The target is a DUF4406 domain-containing protein.

Target sequence: MATVKHNCTYVSGPMSGLEDFNHPAFNAKAAELRAAGEEVINPAEFDAEIGPDQSWDTYLRRDLILLAQHCNKIVLLPGWQSSIGARLELHVAEQLGMTVVYPTGETVHHRPAGAVKLAQHREVFA

Starting nanobody: QVQLQESGGGLVQAGGSLRLSCAASGNNFRVIPMGWYRQAPGKEREFVASINRRGSAYYADSVKGRFTISRDNAKNTVYLQMNSLKPEDTAVYYCAVVVLYETELLLIKTYWGQGTQVTVSS

In silico complex, binder last:
């Protein structure tokens, strides 16, 4: 039985309103990361699994599960700031202590929210 | 476990053609994208081509128009037709397969082939 590990890099960025749902940009980044030896979660590849006529929240639920369950790193594509989904994914990644890579290449390492006791965490984020 | 069987490499003159194939076998898994990467001596591994389950293909700029990727979903097999080969295409070519194990808490894993040598002489 394989053990679930947080060893994947998640590709995050805008899709809605872009040509081909911006899949070329997602696929290019995923290819680059895989060539470097990373395990990659590319949401564009999973769209084929659930079909093209699902509601936005169906895609987001799938993507949040993949992000939270498998990833320790998120890589943001250009235009992420205007994407509601990408900003939400970034927030989750930050709270879960993932490494964040911005389109500029800037890399930020986060401490998991649960690195302190739960009572202290609530006081900090309340 | 997923087992990958690669074939089709070899030595070819510049301008020639080769066809690579890679078959994924095993139980209780689904293949998401399949693709090819290559690594020349002293260089980093680089992407060549990939294809999703719906048959949409994506290529590195250096191979567009010369290489064609295809897949047979019933056989979990990916093919790379390499035409108009150049000496700079010389590399070890690796099949890469992203696998989903639904019965193991949605485990996702990339499997890499052992590599097949492609040598293009001038």

All structures and outcomes here are computed predictions, and none has been measured in a laboratory.

## Round 1: L105I

L105I, in the nanobody's CDR3 (numbered sequentially), improves predicted binding and gives a new reference, the design on which further replacements are made and judged. Leu105 rests against target Val4 and makes a backbone hydrogen bond to target Gln69, whereas Ile105 only grazes Gln69. Binder Arg53 gains packing against target Glu49, but the local contacts do not explain the improvement.

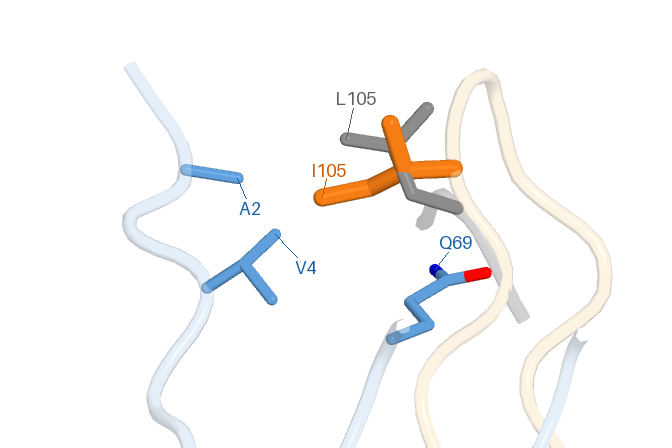
L105I with target Ala2, Val4 and Gln69, showing the old side chain in gray, the new in orange and target residues in blue. Throughout, dashed lines are the polar contacts of just the one model drawn; the description keeps to bonds found in a majority of the models.

## Round 2: I32R+K109L

With I32R+K109L, the nanobody is far less likely to bind, by the model. In the reference, CDR1 Ile32 lies against target Glu45 and Glu49, and CDR3 Lys109 brushes target Glu39. The variant cannot be placed reliably. Arginine may be too large for position 32 despite the nearby acids, but either replacement could be responsible.

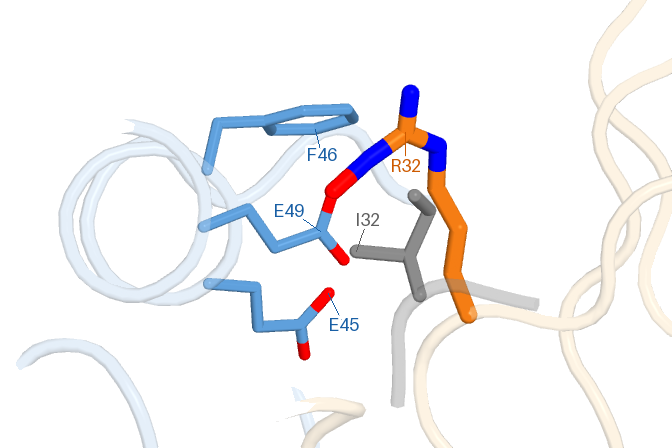
I32R with target Glu45, Phe46 and Glu49.

## Round 3: V31F+Y58I

V31F+Y58I leaves predicted binding unchanged and is not kept. CDR1 position 31 makes no lasting contact with either side chain. In CDR2, Tyr58 covers target Asn27 and Ala28, while Ile58 reaches only Asn27. Binder Leu106 also picks up target Leu66. The aromatic ring at 58 appears dispensable in this combination.

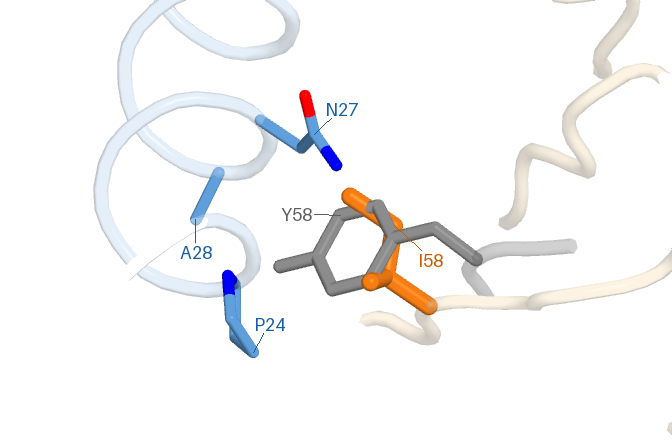
Y58I with target Pro24, Asn27 and Ala28.

## Round 4: R54L+L107N

R54L+L107N is predicted to be harmless, and the reference stands. CDR2 Arg54 leans on target Ala48 and hydrogen-bonds to its backbone. Leucine preserves only the packing, which suggests that the bond contributes little. CDR3 position 107 skims target His70 before and after.

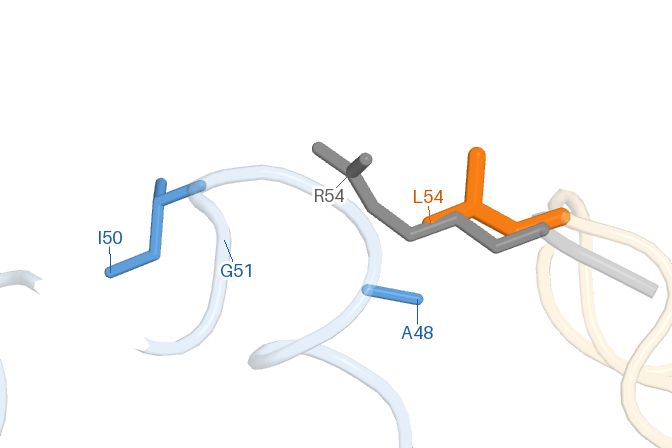
R54L with target Ala48, Ile50 and Gly51.

## Round 5: L107E

Predicted binding is unchanged by L107E, which is set aside. Glutamate, like leucine and asparagine, hardly meets target His70. Tolerance of nonpolar, polar and charged side chains suggests a position facing mostly solvent.

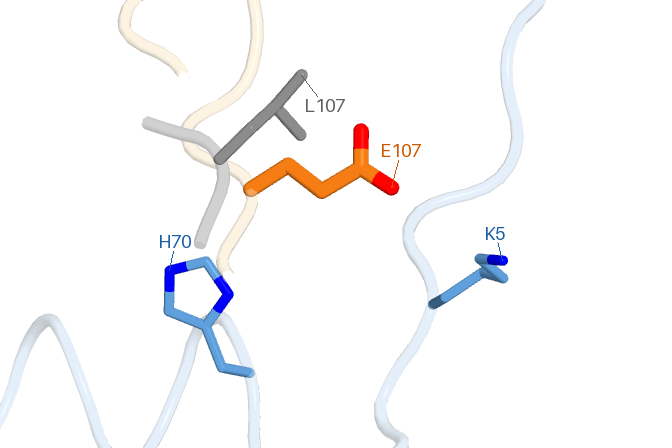
L107E with target Lys5 and His70.

## Round 6: V98T+I105P

The V98T+I105P variant is about as likely to bind as the reference, by the model, and is not adopted. CDR3 Val98 sits against target Arg34, a contact that fades with the similarly sized but more polar threonine. Proline at 105 keeps the same faint contact with target Gln69 as isoleucine.

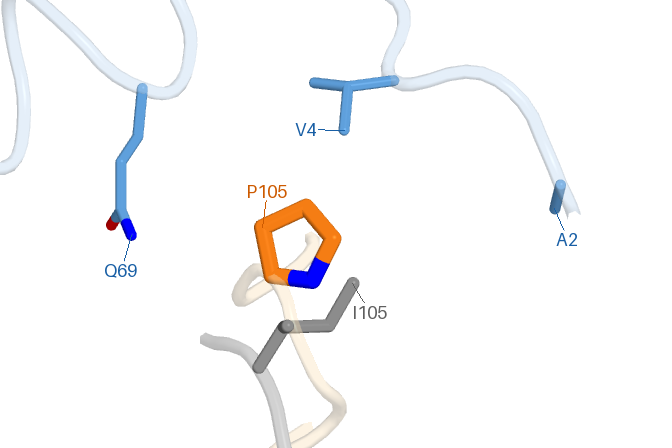
I105P with target Ala2, Val4 and Gln69.

## Round 7: I32V

I32V is predicted to be harmless but is not carried forward. Isoleucine contacts target Glu45 and Glu49, while valine contacts Glu45 and Phe46. Both side chains are branched and nonpolar, and the site seems to accept the loss of one carbon.

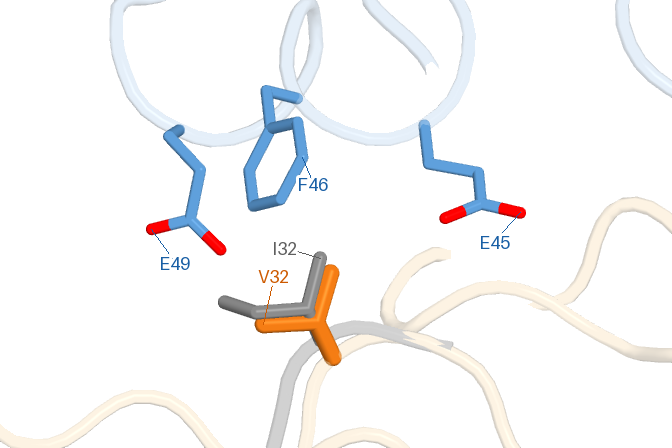
I32V with target Glu45, Phe46 and Glu49.

## Round 8: P33R+R53H+L107Q

P33R+R53H+L107Q greatly reduces predicted binding. In the reference, CDR1 Pro33 rests on target Glu45, CDR2 Arg53 forms a salt bridge with target Glu49, and Leu107 is peripheral. The variant has no dependable bound arrangement. Given the tolerance at 107, crowding at 33 or loss of the arginine at 53 seems the likelier cause, though neither is tested alone.

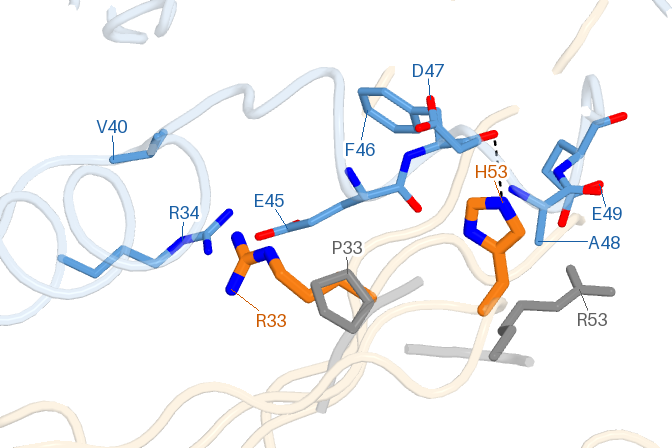
P33R and R53H with target Arg34, Val40 and Glu45 through Glu49.

## Round 9: P33D+K109F+T110K

P33D+K109F+T110K is predicted to be very harmful. Besides Pro33 and Lys109, it removes CDR3 Thr110, which hydrogen-bonds to target Glu39 through both backbone and side chain. The new contacts are too uncertain to read. Aspartate at 33 might repel target Glu45, but its effect cannot be separated from the others.

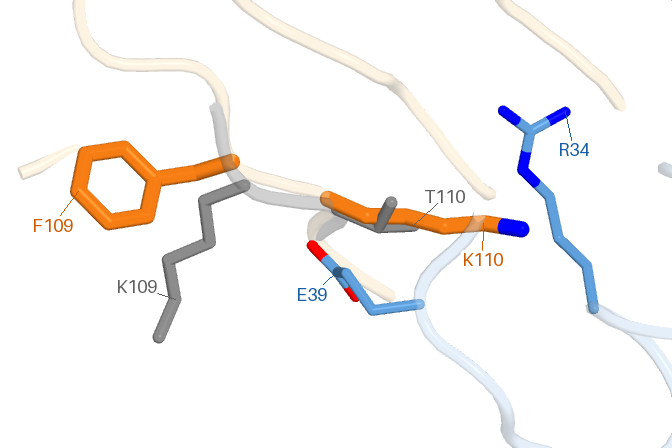
T110K and K109F laid onto the reference's pose, with target Arg34 and Glu39.

## Round 10: K109D

K109D makes the nanobody less likely to bind, by the model. Although Lys109 only brushes target Glu39, the aspartate variant finds no convincing placement. Charges interact without close packing, so exchanging attraction to Glu39 for repulsion is a plausible cause.

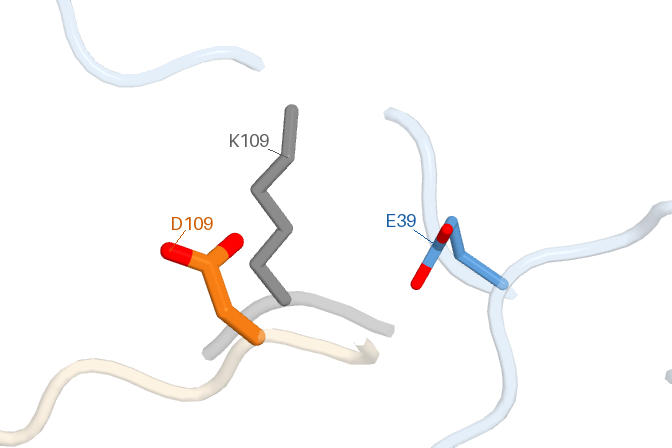
K109D with target Glu39.

## Round 11: I32E

I32E reduces predicted binding. Where isoleucine lies against target Glu45 and Glu49, the new glutamate meets target Phe46 and brings its negative charge close to Glu49. Repulsion probably explains why it fares worse than the neutral valine.

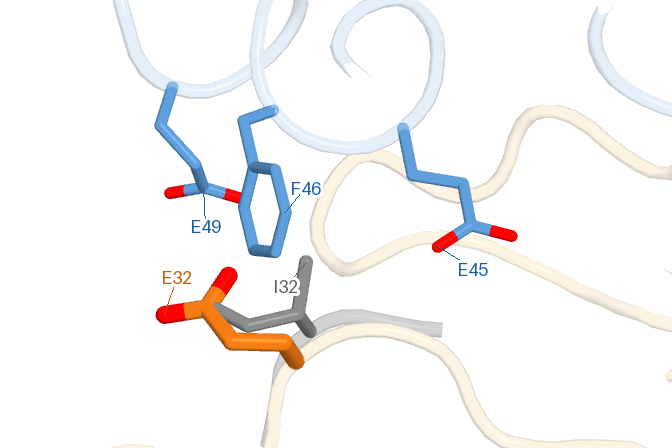
I32E with target Glu45, Phe46 and Glu49.

## Round 12: R54I

With R54I, predicted binding is unchanged, so the reference still carries only L105I. Like leucine, isoleucine stays against target Ala48 but gives up the hydrogen bond to its backbone, again suggesting that packing suffices. Binder Ile32 meanwhile trades contact with target Glu49 for Phe46.

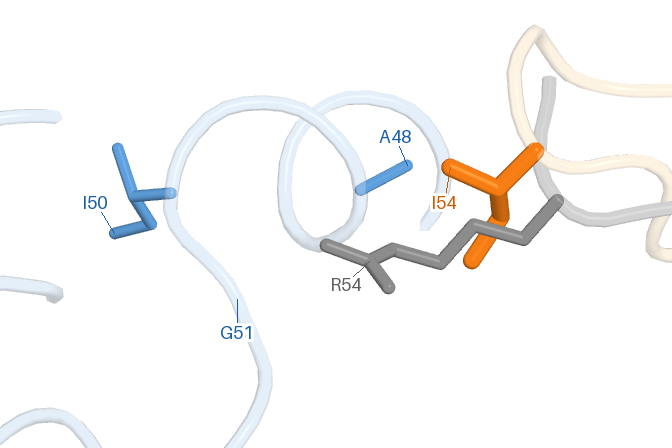
R54I with target Ala48, Ile50 and Gly51.

## Round 13: L100R+I105P

L100R+I105P is predicted to be helpful, and both replacements enter the reference. CDR3 Leu100 has no stable partner, but Arg100 forms a salt bridge with target Glu49, while Pro105 makes no persistent contact. Binder Arg53 loses its packing and salt bridge with Glu49, so that acid in effect changes partners. Binder Ile32 gains target Phe46. The new bridge is a plausible source of the improvement, although neither replacement is tried alone.

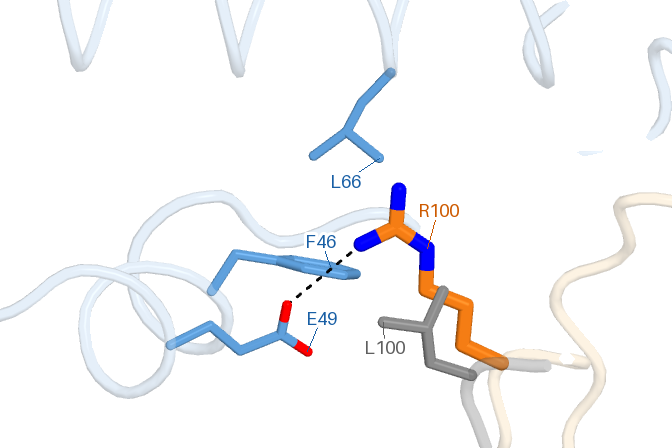
L100R with target Phe46, Glu49 and Leu66.

## Round 14: E104R+I108L

Predicted binding is sharply reduced by E104R+I108L, and the pair is discarded. CDR3 position 104 has no settled contact in either form, and Leu108 meets the same target residues as Ile108: Ile41, Phe46 and His70. The contacts therefore leave the loss unexplained. Either the charge reversal or the altered branching against this largely hydrophobic patch could matter.

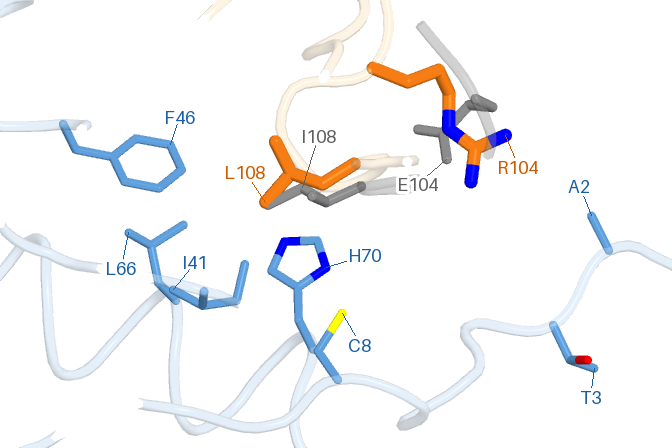
I108L and E104R with target Ala2, Thr3, Cys8, Ile41, Phe46, Leu66 and His70.

## Round 15: N52V+Y58L+T110H

The N52V+Y58L+T110H variant is more likely to bind, by the model, and becomes the reference. In CDR2, Val52 keeps asparagine's contact with target Ala48 and adds Glu45, while Leu58 retains target Asn27 and releases Ala28. His110 exchanges threonine's hydrogen bonds to target Glu39 for packing there and a hydrogen bond to the backbone of target Val40.

Elsewhere, binder Leu106 gains target Ile65 and a backbone hydrogen bond to Gln69, binder Ile108 gains target Leu66, and framework Trp112 leaves target Arg34. Broader nonpolar packing may underlie the improvement, but the credit belongs to the replacements jointly.

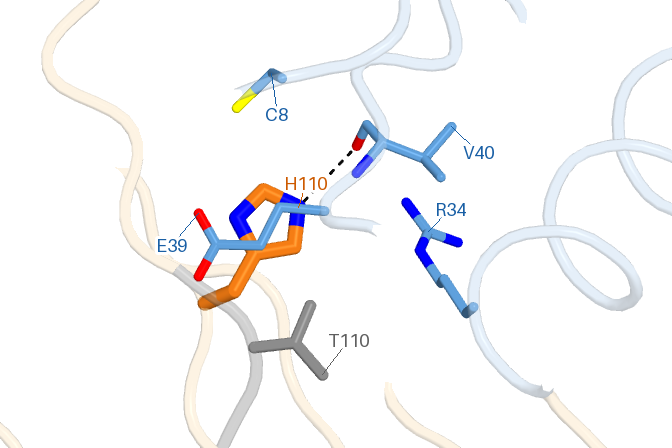
T110H with target Cys8, Arg34, Glu39 and Val40.

## What the target asks of a binder

The best design overall carries N52V+Y58L+L100R+I105P+T110H. Its predicted binding is greatly improved over the start, and its interface is modelled with confidence.

Final sequence: QVQLQESGGGLVQAGGSLRLSCAASGNNFRVIPMGWYRQAPGKEREFVASIVRRGSALYADSVKGRFTISRDNAKNTVYLQMNSLKPEDTAVYYCAVVVRYETEPLLIKHYWGQGTQVTVSS

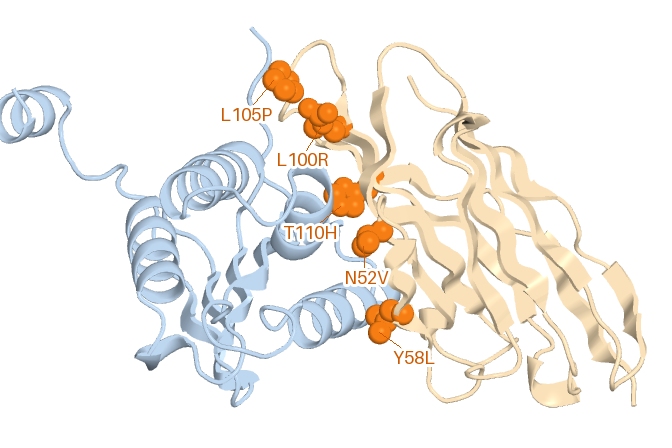
The final complex, with the target in pale blue, the binder in pale orange and side chains that differ from the start as orange spheres.

The predictions favor a binder that offers positive charge to target Glu49, here through Arg30 and Arg100, and compact nonpolar side chains to target Glu45, Phe46 and Ala48, here through Ile32, Pro33 and Val52. Valine also serves at 32. In CDR3, they favor hydrophobic Leu106 and Ile108 over target Ile41, Phe46, Ile65 and Leu66, with the backbone of Leu106 bonded to target Gln69 and His70. A hydrogen-bonding residue at 110 meets the target strand at Glu39 and Val40, and framework aromatics Tyr37 and Phe47 cover the target helix at Ala31, Arg34 and Ala35.

Binder positions 54, 58 and 107 appear tolerant. The predictions disfavor acidic residues at 32 and 109, both near target glutamates. They also suggest caution over arginine at 32, charged replacements for Pro33, and E104R+I108L, although those warnings rest only on combined replacements.